Researcher: The target is a SET domain-containing protein from a Planctomycetota bacterium, possibly just one domain of it.

Target sequence: MTEIGFNQAADDRFKIGPSTIRGAGLGLFARRDLAADEELTVVGPRVVAESLEDVCTGFANSHKFRVGNELIIPFGLAGMANHSEVANLRRVIEGERVFLQTIGPVACGEELFLNYSPKARSYFKDLSNSKEPG

Starting minibinder, 72 residues: MREKIKRLEEAELEFNGGDGKDAVERIEEYRKKPPEERERVIEVYRRLVAASPLYASPIAEFLRLQLEILEE

The two are predicted to dock like this:
């Protein structure tokens, strides 16, 4: 089954749906029980920070993954995970590989969250602080 | 054009939350730029869209919609 024009058949571990965070739009969910250390590759073009490619895609700023002086504009499922103080995903960089990884088991239907990094916390402060009234 | 911009606002609000204005404001700013600069942005979007996977997330679908608007 496809929702909102997205085909999830390529990876049966996850699905996209309305986030449990009010005002956050879509989020990423476990579609079946997930073990600890499950890996979800961050796929998408890598662009130099502050390049034209980065600047003209500002709509995705909260979704981008920083790797040194570059950002990945995520075209896959990993980009749909929202941020929370209580997280069940972590970011992992191993050489050229960038992926998200479950910290522990995740039950089917639970939303997947990344924790705020120091830079992500600063960036999301403007967005997160305004979400409380929502 | 108005109808496509409305769809862009709705799509951004659905996928990303907020009020949907960031992408619209960026496109309007882009339209005021010199033609050479506008062509560079279009070429960037073409490359990004071409790099998107077949089963792309809302981010890739949103890029495709923006490219349609930029090319008009």
């Amino acid at each position: 089954m496809t929702e909102i024009g997205f085909n999830q058949a390529a990876d049966d571990r996850f699905k996209i749906g309305p986030s449990t965070i009010r005002g956050a739009g879509l989020g990423l969910f476990a579609r079946r029980d997930l073990a600890a250390d499950e890996e979800l590759t961050v796929v998408g073009p890598r662009v130099v920070a502050e390049s034209l490619e980065d600047v003209c895609t500002g709509f995705a700023n909260s979704h981008k993954f920083r790797v040194g002086n570059e950002l990945i504009i995520p075209f896959g499922l990993a980009g749909m995970a929202n941020h929370s103080e209580v997280a069940n995903l972590r970011r992992v960089i191993e050489g050229e590989r960038v992926f998200l990884q479950t910290i522990g088991p995740v039950a089917c239907g639970e939303e997947l969250f990344l924790n705020y990094s120091p830079k992500a916390r600063s960036y999301f402060k403007d967005l997160s602080n305004s979400k409380e009234p929502g | 054009m108005r109808e496509k911009i409305k769809r862009l606002e709705e799509a951004e609000l659905e996928f990303n939350g907020g009020d949907g204005k960031d992408a619209v404001e960026r496109i309007e700013e882009y339209r005021k730029k010199p033609p050479e600069e506008r062509e560079r942005v279009i070429e960037v979007y073409r490359r990004l869209v071409a790099a998107s996977p077949l089963y792309a997330s809302p981010i890739a679908e949103f890029l495709r919609l923006q490219l349609e608007i930029l090319e008009e």

How does the binder sit?

Modeller: Binder helix 1 makes backbone hydrogen bonds to target L26. Helix 3 lies along target E53, C56 and F75, while helix 4 covers a largely hydrophobic patch including target F59, F75 and M80. All structures and outcomes here are computed predictions, untested by experiment.

Researcher: What does the binder mutation F15->V do?

Modeller: It is predicted to strengthen binding and joins the running best. This helix 1 position keeps its backbone hydrogen bond to target L26, but valine rests against target F59, whereas phenylalanine met target H63 and M80. A smaller hydrophobic group may fit more easily.

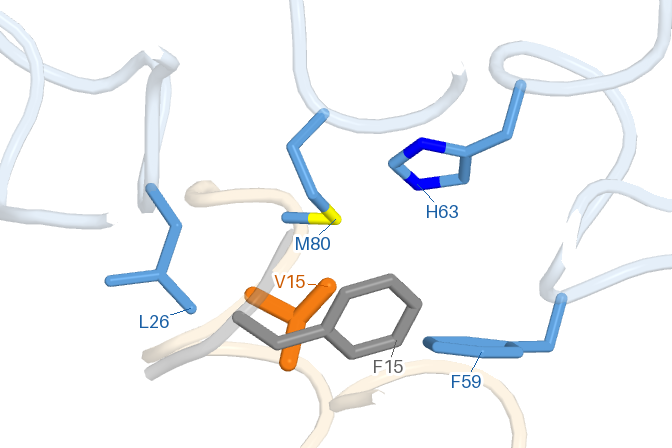
F15->V near target L26, F59, H63 and M80, with the old side chain gray, the new one orange and target residues blue. Dashes in these pictures mark polar contacts in a single prediction; the description keeps to bonds found in a majority of the models.

Researcher: And A51->I, in helix 3?

Modeller: Binding is predicted to weaken, so alanine stays. Alanine grazes target F75; isoleucine reaches target P45, but binder L48 loses target I73. The added bulk may disturb neighboring packing.

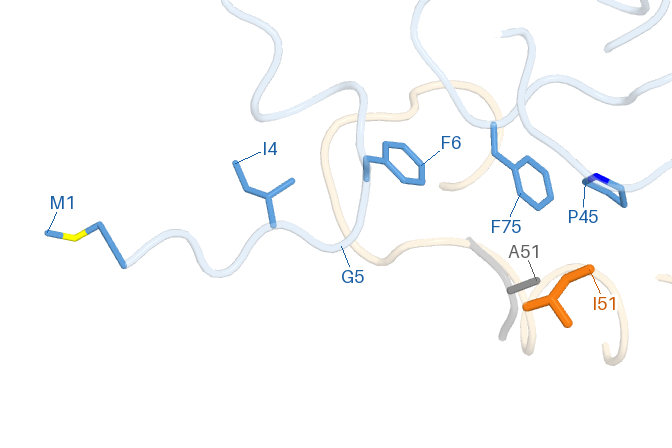
A51->I with target F6, P45 and F75.

Researcher: What about D22->E, in helix 2?

Modeller: This is predicted to weaken binding. Neither acid touches the target steadily. Binder P53 loses target F75 and binder I59 loses target P74, but no local contact explains why.

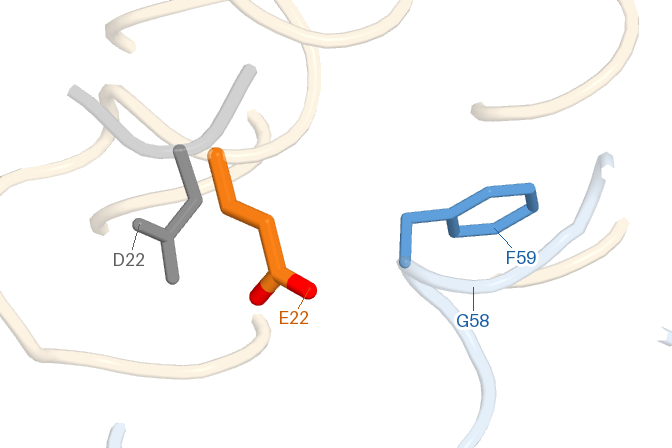
D22->E with target G58 and F59.

Researcher: How does binder I59->V fare?

Modeller: The prediction is weaker binding. From helix 4, isoleucine nestles against target H63, P74, F75 and M80, which valine only skims. Being a carbon shorter, it probably underfills the site.

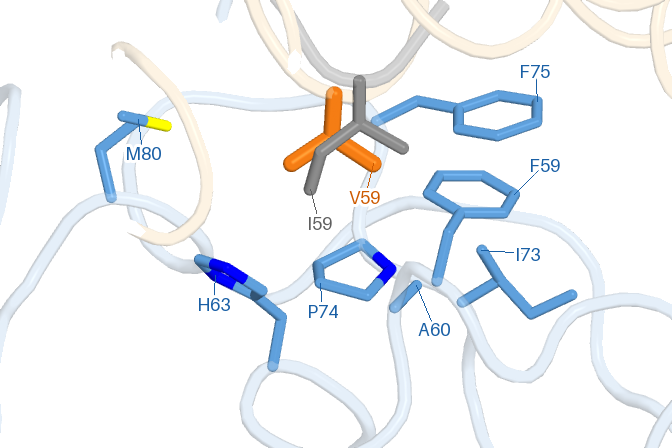
Binder I59->V among target H63, P74, F75 and M80.

Researcher: What happens with R26->T?

Modeller: It is predicted to weaken binding. Arginine stretches from helix 2 to target F59, while threonine makes no lasting contact, presumably for lack of reach. Binder I59 also loses target F75.

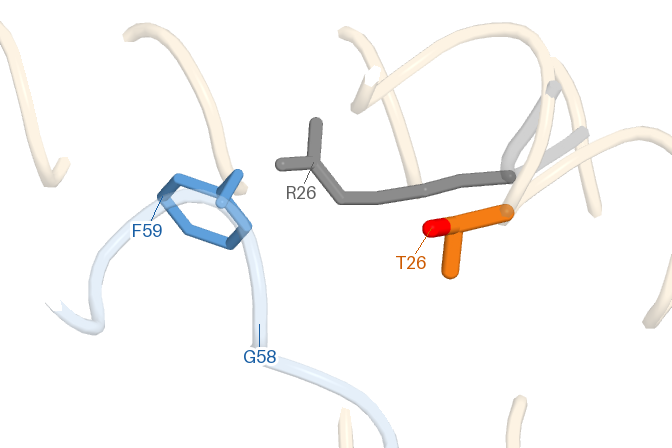
R26->T with target G58 and F59.

Researcher: And R26->L, Y45->F and L48->F together?

Modeller: The combination is predicted to weaken binding and is dropped. Binder position 26 trades target F59 for C56 and G58. In helix 3, F48 adds target E53, T57 and F75 to leucine's P45 and I73. Binder F45, lacking a hydroxyl, still touches target C56 but loses the hydrogen bond to its backbone and the contact with target T57. Binder N16 also loses its bond to the target F59 backbone. No single mutation can be blamed.

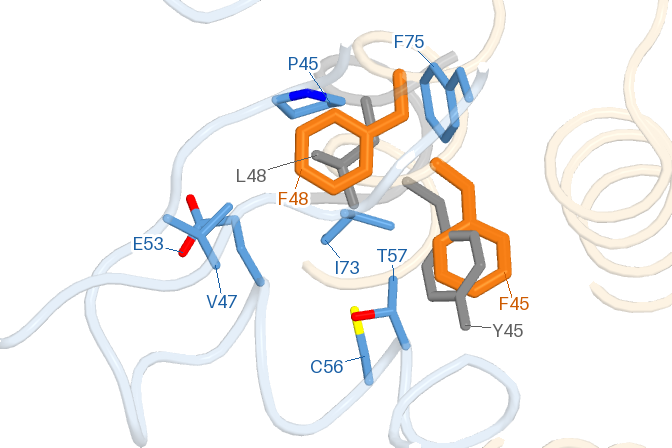
L48->F and Y45->F with target P45, E53, C56, T57, I73 and F75.

Researcher: What does S52->N do in helix 3?

Modeller: Predicted binding weakens. Both side chains touch target F75. Binder P53 loses that ring while binder Y55 gains it and target V43, so the contacts give no clear explanation.

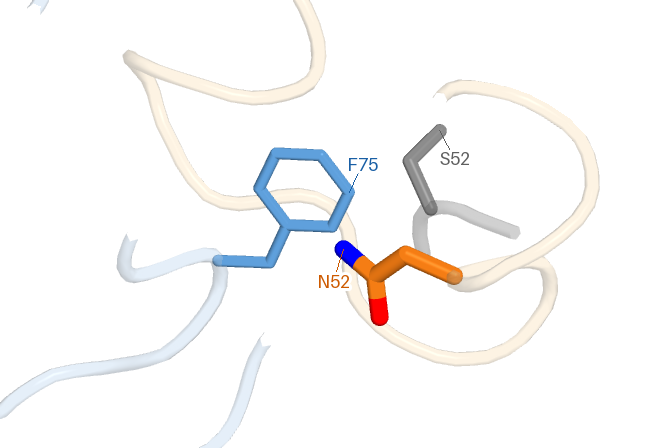
S52->N beside target F75.

Researcher: And binder L63->H, in helix 4?

Modeller: It is predicted to weaken binding greatly. Leucine lies against target F75, whereas histidine meets target F59. The binder shifts, its I59 loses target F75, and its N16 loses the bond to the target F59 backbone. A polar ring probably suits this hydrophobic patch poorly.

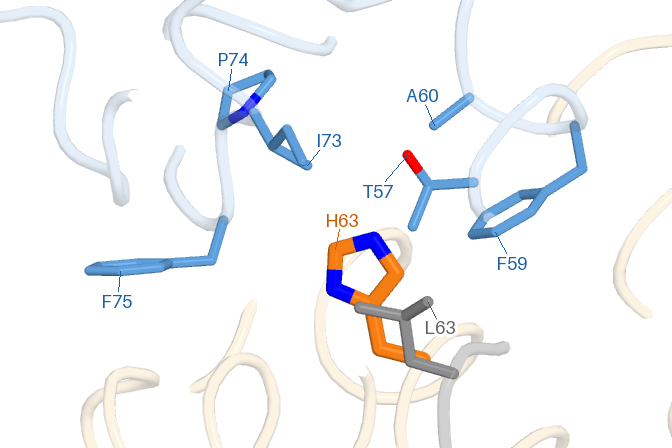
Binder L63->H with target T57, F59 and F75.

Researcher: What about P58->R?

Modeller: Much weaker binding is predicted. At the start of helix 4, proline fits against target I16, L26 and M80; arginine merely brushes that leucine. A long, charged side chain seems ill suited to this nonpolar cluster.

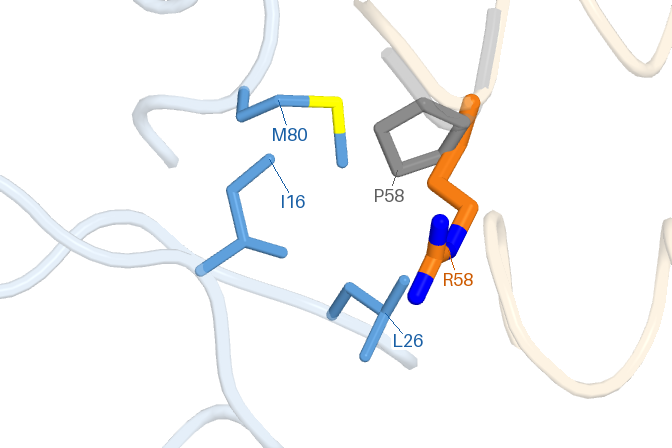
P58->R with target I16, L26 and M80.

Researcher: How does the trial with E12->M, N16->Q and A51->G go?

Modeller: Together they are predicted to weaken binding. Binder M12 still touches target F59, binder Q16 keeps the hydrogen bonds to target F59 and H63, and binder G51 still grazes target F75. However, binder E14 loses its backbone bond to target L26, and binder L48 and P58 lose target I73 and I16 respectively. These indirect losses may matter, but cannot be assigned to one mutation.

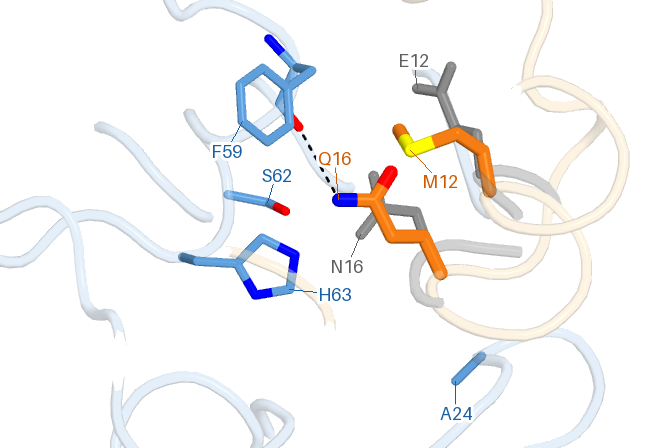
N16->Q and E12->M with target A24, F59, S62 and H63.

Researcher: And V44->L, in helix 3?

Modeller: Binding is predicted to weaken sharply. Valine touches target L52, E53 and C56, while leucine keeps only E53 and C56. The site may need valine's compact shape, though this contact change hardly explains so large an effect.

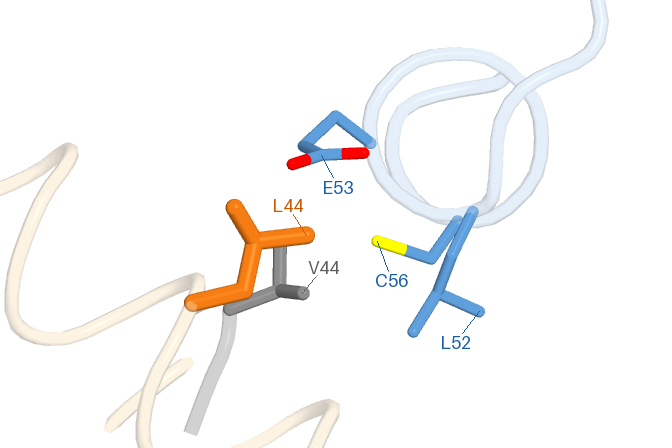
V44->L against target L52, E53 and C56.

Researcher: What of R26->M, A51->V and F62->L?

Modeller: Predicted binding is about unchanged, and the running best still carries only F15->V. Methionine keeps target F59 and adds target C56, T57 and G58. Valine engages target F75 more fully than alanine, and leucine retains target F59. Losses elsewhere may offset the gains, including binder N16's bond to the target F59 backbone and binder L48's contact with target I73.

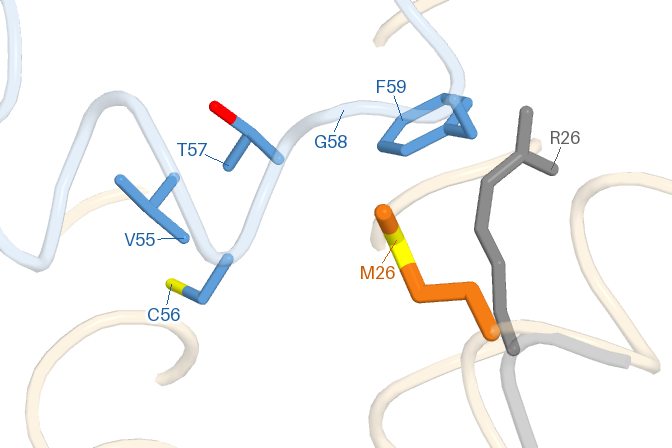
R26->M alongside target C56, T57, G58 and F59.

Researcher: And R26->V, A50->L and F62->M?

Modeller: This set is predicted to weaken binding. Valine gives up arginine's contact with target F59 and only skims target C56. Binder position 50 has no stable contact either way, and position 62 stays on target F59. Lost reach at binder position 26 would fit the threonine result, but is not isolated here.

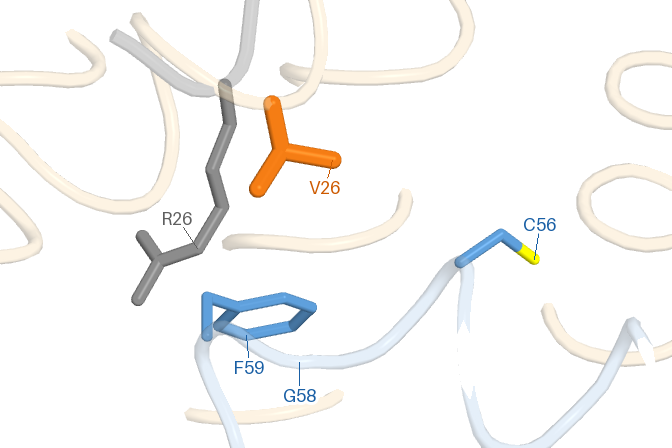
R26->V with target C56, G58 and F59.

Researcher: What follows from R40->T, S52->L and P58->N?

Modeller: Weaker binding is predicted. Threonine settles against target L52, which arginine only grazed, and the new leucine retains target F75. Asparagine keeps target M80 but exchanges target I16 and L26 for F6. The binder moves, and its V15 loses the backbone bond to target L26. Losing proline may contribute, as P58->R suggests.

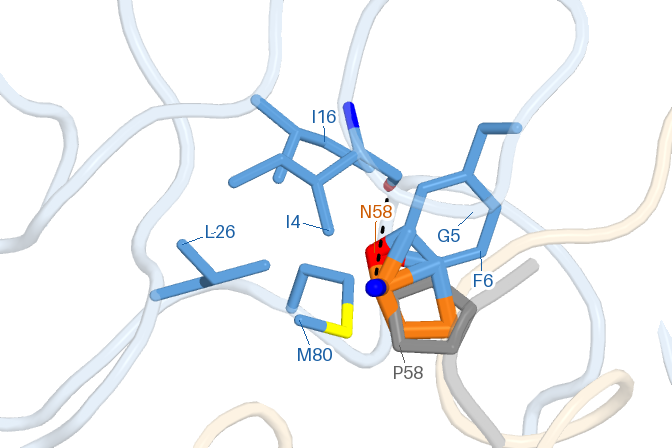
P58->N with target F6, I16, L26 and M80.

Researcher: How about Y45->F, L48->F and F62->I?

Modeller: These are predicted to strengthen binding, and all enter the running best. Binder F48 again spans target P45, E53, T57, I73 and F75, plausibly filling space that leucine left open. Binder F45 touches target C56 without tyrosine's hydrogen bond, and binder I62 keeps target F59. Binder A23 gains that same target residue, while binder N16 loses the bond to its backbone. The earlier trial with both phenylalanines had R26->L instead of F62->I, so keeping arginine, adding isoleucine or both may make the difference.

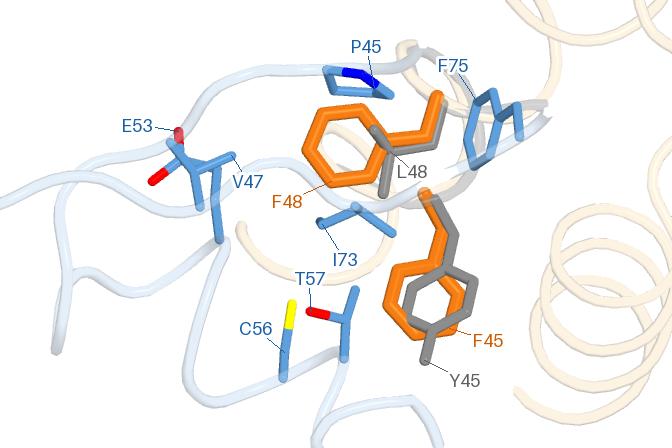
L48->F and Y45->F with target P45, E53, C56, T57, I73 and F75.

Researcher: What does D22->R do on that background?

Modeller: It is predicted to weaken binding. Arginine lies against target F59, which aspartate hardly reached, but binder R26 loses target G58 and F59. The arginines may compete for space, although that cannot explain the earlier glutamate result.

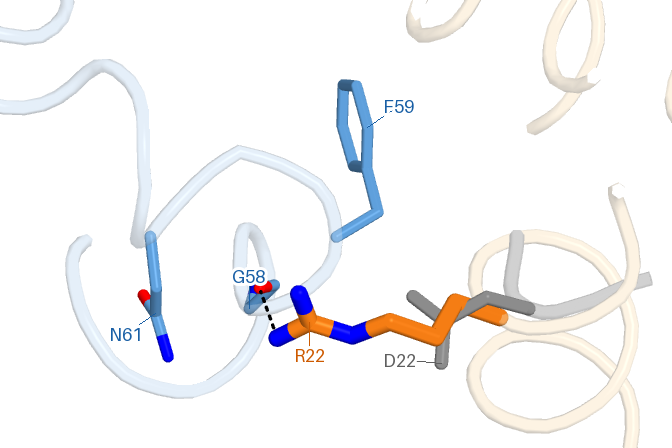
D22->R with target G58, F59 and N61.

Researcher: And R40->G, L54->E and Q66->D?

Modeller: The prediction is far weaker binding. Binder position 40 still only brushes target L52, and loop position 54, previously without steady contact, now grazes target N7. Glutamine rested against target F59, which aspartate scarcely reaches. That loss, the added negative charge or glycine loosening helix 3 could each contribute.

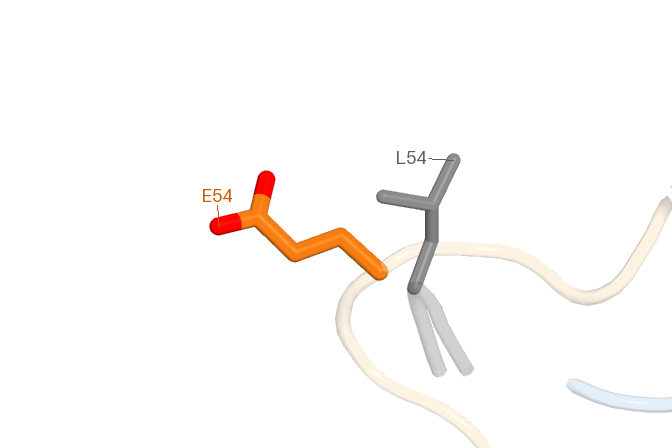
L54->E, with no target residue near enough to be drawn.

Researcher: Which design is best overall?

Modeller: The one carrying F15->V, Y45->F, L48->F and F62->I. It is predicted to bind far more strongly than the start, with a confidently modelled interface.

Final sequence: MREKIKRLEEAELEVNGGDGKDAVERIEEYRKKPPEERERVIEVFRRFVAASPLYASPIAEILRLQLEILEE

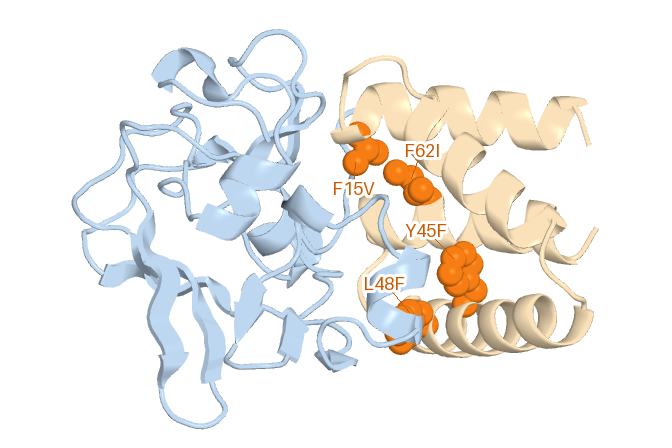
The final complex, with the target pale blue, the binder pale orange and side chains differing from the start as orange spheres.

Researcher: So what does this target want from a binder?

Modeller: The predictions favor closely fitted hydrophobic side chains around target C56, F59, F75 and M80. On the binder, that means valines at 15 and 44, proline at 58, isoleucine at 59, leucine at 63 and a long side chain at 26 that reaches target F59. Binder F45, F48 and I62 are favored as a set. Polar contacts frame this core: backbone bonds from binder E14 and V15 to target L26, a hydrogen bond from binder N16 to target H63, and a salt bridge from binder R47 to target E53.

The predictions argue against polar replacements at binder positions 58 and 63, shortening 59, short branched residues at 26, leucine at 44, isoleucine at 51 and longer charged residues at 22. A new contact is not enough in itself, since it can come with the loss of a neighbor's.